Side-chain replacements in a nanobody designed against an aphid DUF4806 domain

An aspartate on one helix of the target is the most distinctive residue of this site, with charged, polar and aromatic side chains of the starting nanobody gathered around it. The target is a DUF4806 domain-containing protein from Aphidinae, and its sequence may represent a single domain. All structures and binding outcomes described here are computed, and none has been tested by experiment.

Target sequence: MSADCPLPIDNEIDLNILEDKTLGDLKFKNNLIHELSCVGGKHLKAAVKRIMSKLFTNSFLSMFSFSGKKGKKKFCDLFILPIILKSIKKQLKFKNTSDHEIEEPIKIYLAQAPFADKNKK

Starting nanobody (VHH, 120 residues): QVQLVESGGGLVQPGGSLRLSCAASGFTLSSYRMSWVRQAPGEGFEWVSSIYDDGITYDGDSAKGRFTTSRDDAKNTLYLQMSNLQPEDTGVYYCATYGKPTYYEIDTSWGQGTQVTVSS

Folding the sequences together gives this model.
Amino acid sequence: MSADCPLPIDNEIDLNILEDKTLGDLKFKNNLIHELSCVGGKHLKAAVKRIMSKLFTNSFLSMFSFSGKKGKKKFCDLFILPIILKSIKKQLKFKNTSDHEIEEPIKIYLAQAPFADKNKK
Amino acid sequence: QVQLVESGGGLVQPGGSLRLSCAASGFTLSSYRMSWVRQAPGEGFEWVSSIYDDGITYDGDSAKGRFTTSRDDAKNTLYLQMSNLQPEDTGVYYCATYGKPTYYEIDTSWGQGTQVTVSS
């Protein structure tokens, strides 16, 4: 059972609706966590990258930094962050991984997002 | 001490209207994202609508075009104006605050709920 909201998210309205659904609907939340936990990755960085690319376009993420530096929006204030953390920890090989360890690849992914989408084809 | 108390539920006929209230104490309601959530008999919870600290609202599919979420900052109270109610709108309606997300946990508080029954 896939999420009702279209992924990847490319605008703030769809992000807010997705978050409100996860906060108010436990079945939707658990289904999303399950889907994200299944994207694979041989190492933590790869798993985080796959989850982030499934959830978000890079152009949308370019508006964020983890802590909101340089006038960017704060990713760490998003309610989707706990969902990402739980999705990683649901995987057996990462079940004992600390939140700080998971957040480091997220910070890197956010920092790289503005450059990933500026290469046109 | 954070408290949320819903009121205004009741029995109404199809097509009718109700205004639900959620009185907040122990925190400033307008500083947080607030939601209305409902649970129909034998069902899970369904997100109804939210109001953000900047006053912008978002509606779930069940609320679009029929329900309006608002707040009164002076009374520290959240409202749900429901119109054109139908039997499928029957359930217990809760207001909730989610606080601010943390790296590890969402700080969530729910009220006890108010019953809405729509039947002829």

Residues are numbered sequentially along each chain, not by an antibody scheme. The aspartate is target D20, which meets binder R33 in CDR1, S50 and Y52 in CDR2, and W47 in the framework. Binder CDR3 lies over a more hydrophobic patch that includes target L23, F79 and P82. Each step makes one replacement in the template, meaning the best design so far, and is judged against it.

The first step examines Y103N, in CDR3. Binding to the target is predicted to be enhanced. Binder Y103 packs against target F66 and E103, whereas the asparagine makes no lasting contact. The neighboring binder Y104, however, now rests against target L85 and E103 and hydrogen-bonds to the latter. Removing one bulky ring may let the loop present the next ring more favorably. Y103N is carried into the template.

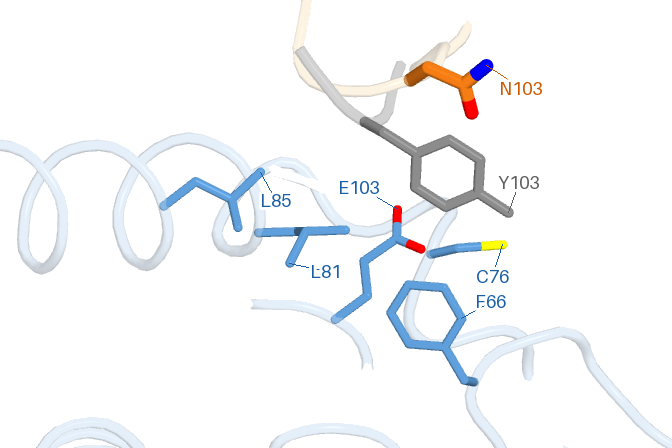
Y103N near target F66, C76, L81, L85 and E103, with the old side chain in gray, the new one in orange and target residues in blue. Here and below, any dashes link polar atoms that lie close in one sampled model; the text counts only contacts that most of the models share.

The I106V variant is predicted to keep about the same affinity. In CDR3, binder I106 lies against target L23, F79 and P82. Valine, shorter by one carbon, still covers L23 and F79 but no longer reaches P82. That contact seems to add little, and either branched hydrophobic residue suits the patch. The template retains I106.

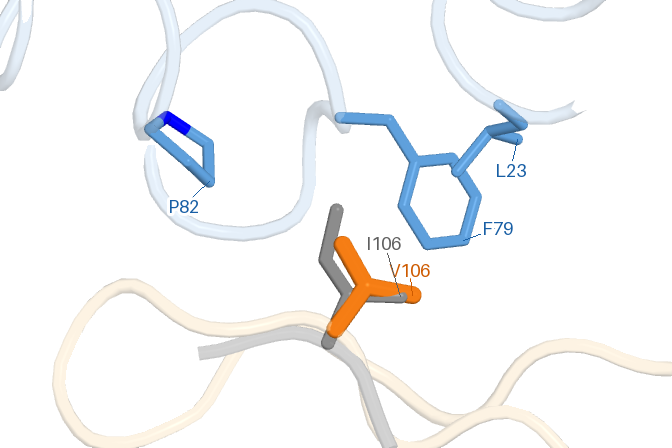
I106V with target L23, F79 and P82.

For binding to the target, Y104N is predicted to be very harmful. In the template, this CDR3 tyrosine packs against target L85, D99 and E103 and hydrogen-bonds to E103. The variant yields no reliable model of the complex, so its contacts cannot be described. Asparagine can form hydrogen bonds, but it probably lacks the reach and surface to cover the leucine while engaging the glutamate. Y104 stays.

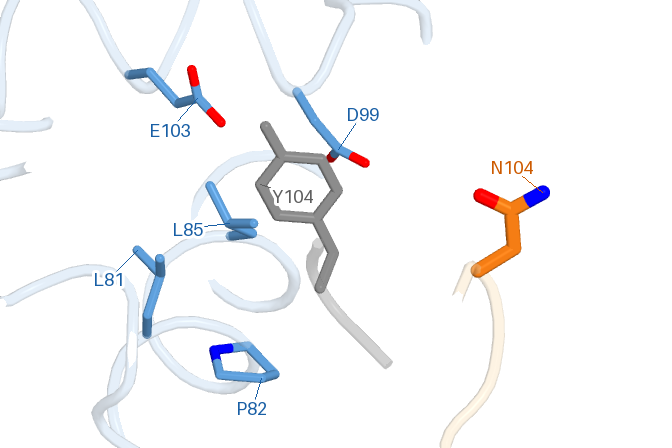
Y104N, overlaid on the template's pose, with target L81, P82, L85, D99 and E103.

Should R33S be adopted, the target is expected to be held far more weakly. Binder R33 extends from CDR1 to form salt bridges with target E19 and D20, and it also packs against F79. With serine, no dependable binding pose emerges. A short, neutral side chain presumably leaves the acidic pair without a countercharge and the phenylalanine less covered. The replacement is dropped.

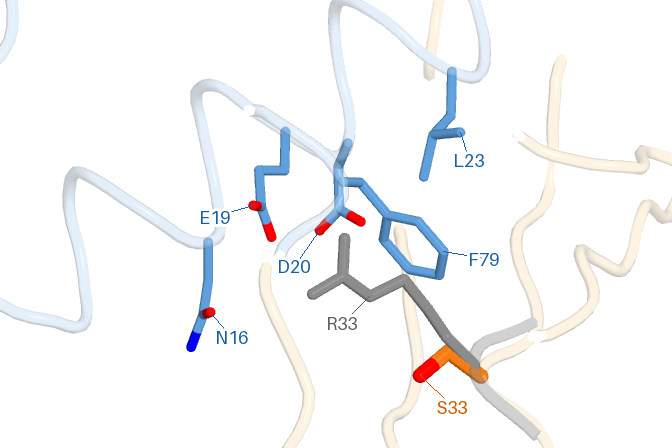
R33S, overlaid on the template's pose, with target N16, E19, D20, L23 and F79.

Here R33I is examined. Predicted binding is greatly diminished, and again the complex cannot be modelled with confidence. Isoleucine offers more hydrophobic surface than serine, which could in principle suit target F79, but it cannot replace the arginine's salt bridges to E19 and D20. Added bulk alone does not appear to compensate, and the template keeps R33.

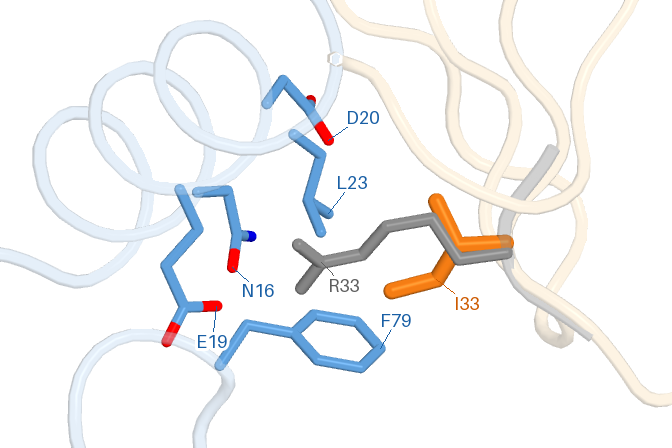
R33I, overlaid on the template's pose, with target N16, E19, D20, L23 and F79.

The Y52V variant is predicted to lose much of its affinity. Binder Y52, in CDR2, lies across target N16 and D20, hydrogen-bonding to D20 and to the backbone of N16. The valine variant has no trustworthy placement on the target. Valine lacks both a flat ring and a polar group, so it probably gives up packing and hydrogen bonding together on this polar stretch of helix. It is not retained.

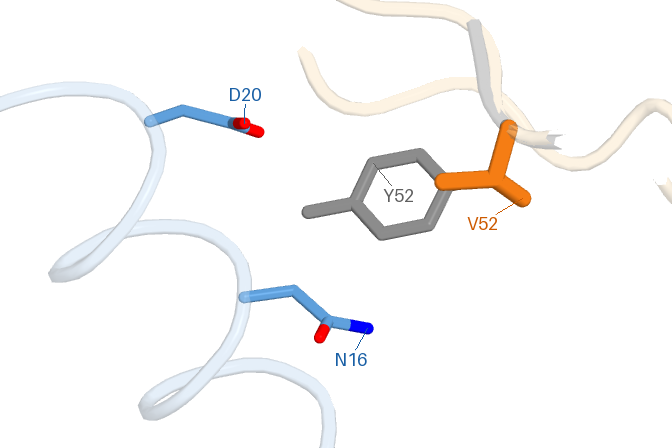
Y52V, overlaid on the template's pose, with target N16 and D20.

For binding to the target, Y58W is computed to be strongly detrimental. Binder Y58, also in CDR2, packs against target I13, N16 and I17 and forms a hydrogen bond with N16. Although tryptophan is also aromatic, the variant's pose is left unresolved. The larger ring system may fit poorly against the helix, and its nitrogen cannot occupy the place of the tyrosine hydroxyl. This step does not separate the two explanations. Y58 remains.

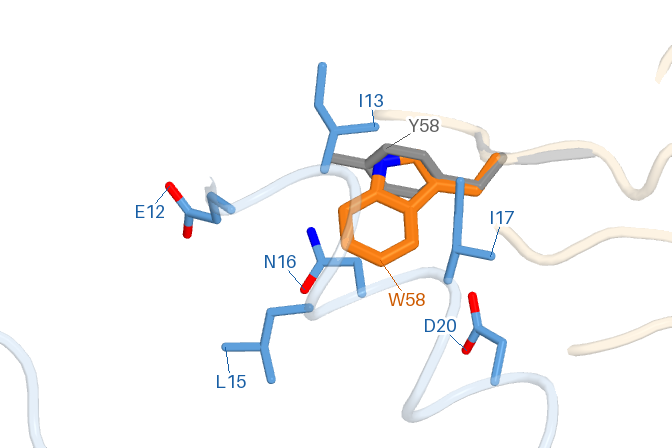
Y58W, overlaid on the template's pose, with target E12, I13, L15, N16, I17 and D20.

Should Y104L be adopted, the predicted hold on the target becomes much weaker, with no credible complex to inspect. Leucine might pack against target L85, but it offers nothing polar to D99 or E103 and cannot reproduce the tyrosine's hydrogen bond. Together with Y104N, this suggests that neither polarity nor hydrophobicity suffices alone, and that tyrosine fits because it carries a hydroxyl at the end of a broad ring. The template is unchanged.

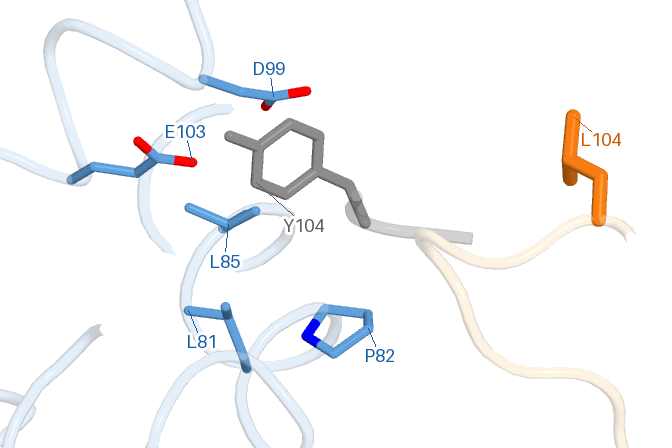
Y104L, overlaid on the template's pose, with target L81, P82, L85, D99 and E103.

Here S50K is examined. Modelled binding is sharply diminished. Binder S50 hydrogen-bonds to target D20 from CDR2, and the lysine variant cannot be positioned with any assurance. A positive charge beside an aspartate looks attractive, but binder R33, W47 and Y52 already surround D20. A long side chain probably finds no room there and may also repel R33. Serine is kept.

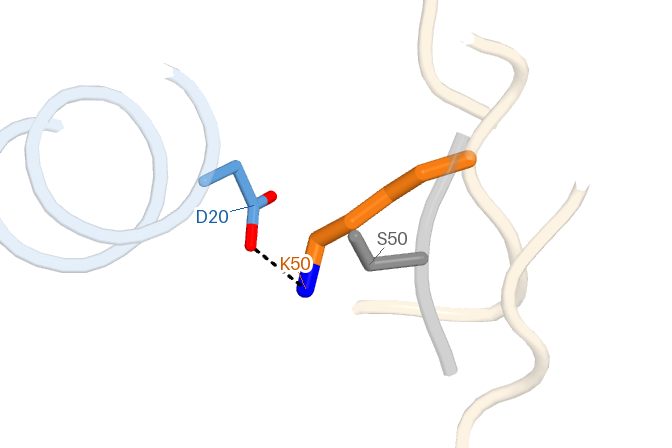
S50K with target D20.

The G99S variant is predicted to gain substantially in affinity. This CDR3 position only grazes target F79, whether it holds glycine or serine, so its own contacts do not explain the result. The changes occur next door: binder K100 gains hydrogen bonds to the backbone of target C76 and L78 and packs against F79, while binder P101 loses its F79 contact. Serine is less flexible than glycine and may favor a loop conformation that directs the lysine toward the target. G99S joins Y103N in the template.

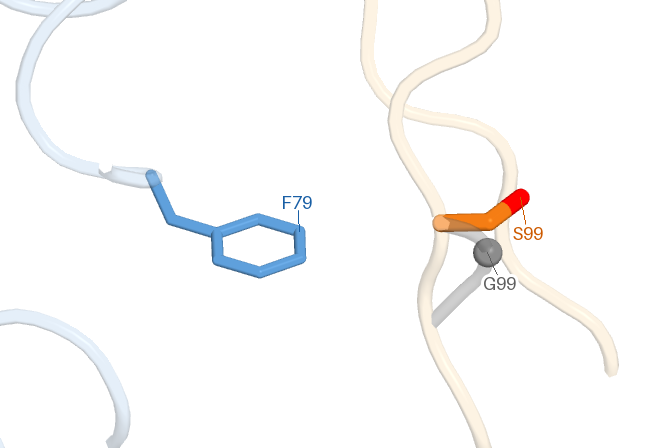
G99S with target F79.

For binding to the target, K100V is predicted to be harmful. In the new template, binder K100 packs against target D77, F79 and P82 in addition to bonding with the backbone of C76 and L78. Valine retains only the packing against D77. Binder Y104 gains contact with target L81, but a hydrogen bond that binder N103 makes to target E103 in this template disappears. The likely cost is the loss of a long side chain whose charged tip can reach backbone carbonyls. K100 stays.

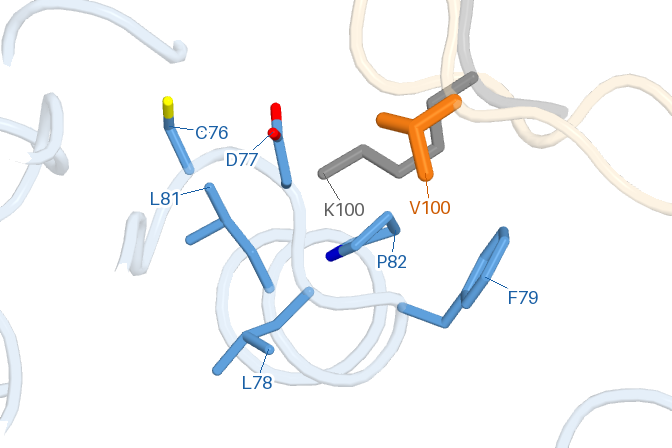
K100V with target C76, D77, L78, F79, L81 and P82.

Should K100H be adopted, the target is expected to be held more weakly. Histidine packs against target D77 and hydrogen-bonds to its backbone, but gives up the lysine's contacts with C76, L78, F79 and P82. As with valine, binder Y104 picks up target L81, and binder N103 loses its bond to target E103. A shorter, mostly neutral hydrogen-bonding group thus seems a poor substitute for lysine, and it is set aside.

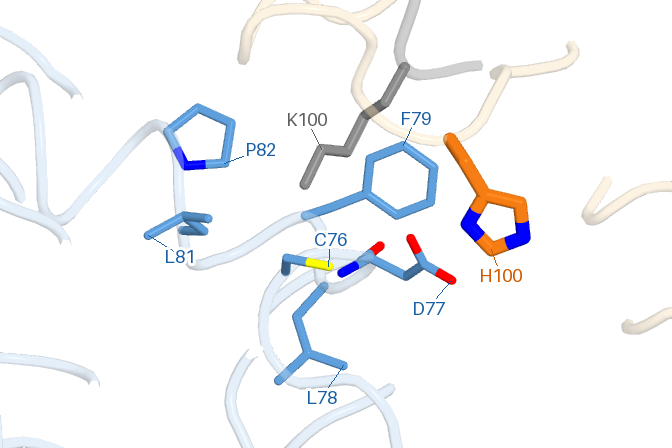
K100H with target C76, D77, L78, F79, L81 and P82.

Here R33L is examined. Predicted binding is severely diminished, and no convincing pose is obtained. Like serine and isoleucine, leucine cannot form the arginine's salt bridges with target E19 and D20. All three replacements lose both charge and length, which suggests that this position needs a long cationic side chain even with the improved CDR3. R33 is retained.

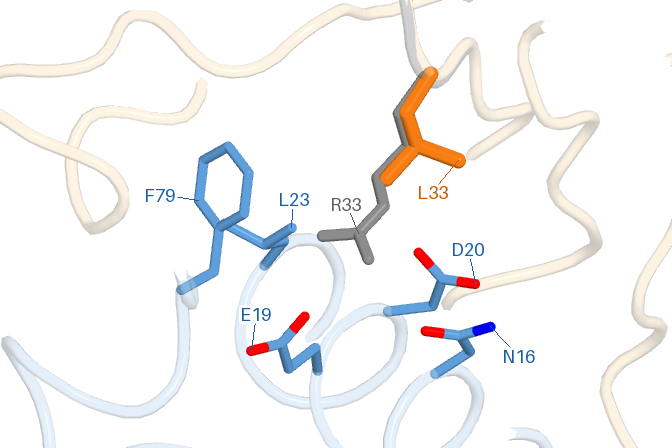
R33L, overlaid on the template's pose, with target N16, E19, D20, L23 and F79.

The Y52H variant is predicted to gain affinity. Histidine preserves the packing against target N16 and D20 and the hydrogen bond to D20, while giving up the bond to the N16 backbone. Binder S50 now also packs against D20. Further away, binder K100 loses its packing against target F79 and P82, and binder N103 its bond to target E103, so the contacts alone do not clearly account for the gain. Unlike valine, histidine keeps a flat ring and a hydrogen-bond donor, and its smaller size may let CDR2 sit more snugly around D20. Y52H enters the template.

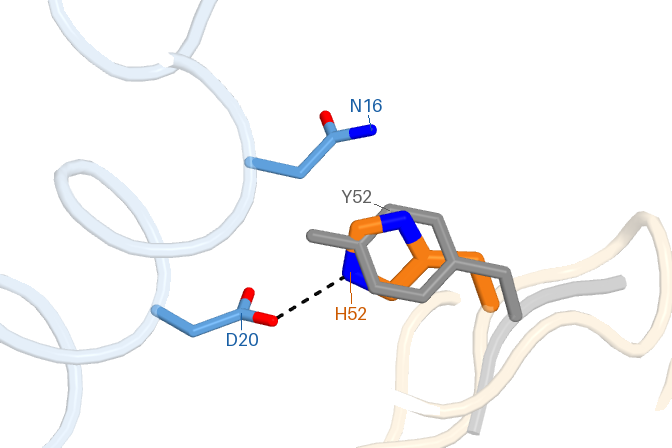
Y52H with target N16 and D20.

For binding to the target, T102S is predicted to be of little consequence. Neither threonine nor serine makes a persistent contact from this CDR3 position. Binder K100 regains its packing against target F79, with no clear benefit. The methyl group removed appears to lie outside the interface, and the template keeps T102.

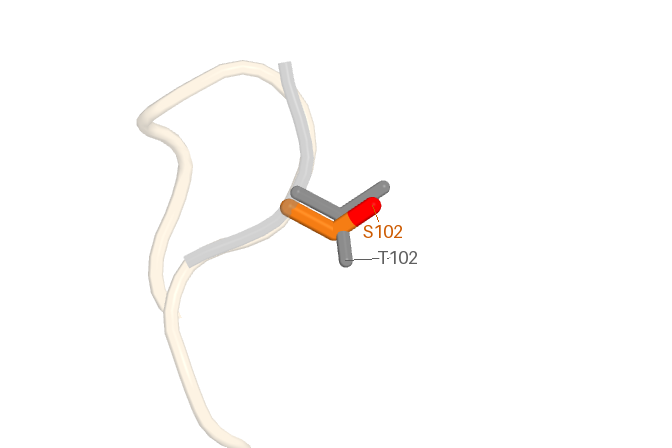
T102S, with no target residue close enough to be drawn.

The best design overall is Y52H+G99S+Y103N. It has a confidently modelled interface and is predicted to bind far better than the starting nanobody.

Final sequence: QVQLVESGGGLVQPGGSLRLSCAASGFTLSSYRMSWVRQAPGEGFEWVSSIHDDGITYDGDSAKGRFTTSRDDAKNTLYLQMSNLQPEDTGVYYCATYSKPTNYEIDTSWGQGTQVTVSS

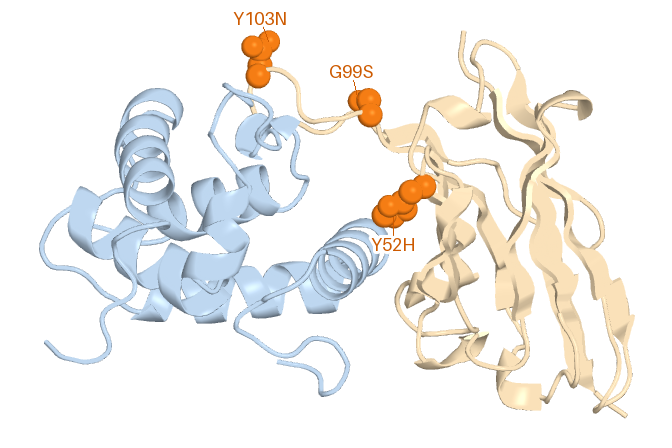
The whole final complex, with the target in pale blue, the binder in pale orange and the side chains that differ from the start as orange spheres.

The predictions favor a binder that surrounds target D20 with closely fitted polar groups: arginine at position 33 to pair with both E19 and D20, a small hydrogen-bonding serine at 50, and a polar ring at 52, where histidine outperforms tyrosine. Tyrosine is favored at 58, against target I13, N16 and I17, and at 104, where it spans L81, L85 and D99 and bonds to E103. Binder V37, W47, Y98 and P101 also line the interface, although none is varied here.

Within CDR3, the predictions prefer serine to glycine at 99 and asparagine to tyrosine at 103, apparently for their effects on neighboring residues. They favor lysine at 100, which forms a salt bridge with target D77 in the final model. Position 106 accepts isoleucine or valine against target L23 and F79, and 102 accepts threonine or serine. The changes they disfavor are shorter, uncharged residues at 33 or 100, loss of the polar ring at 52 or 104, and larger side chains such as lysine at 50 or tryptophan at 58.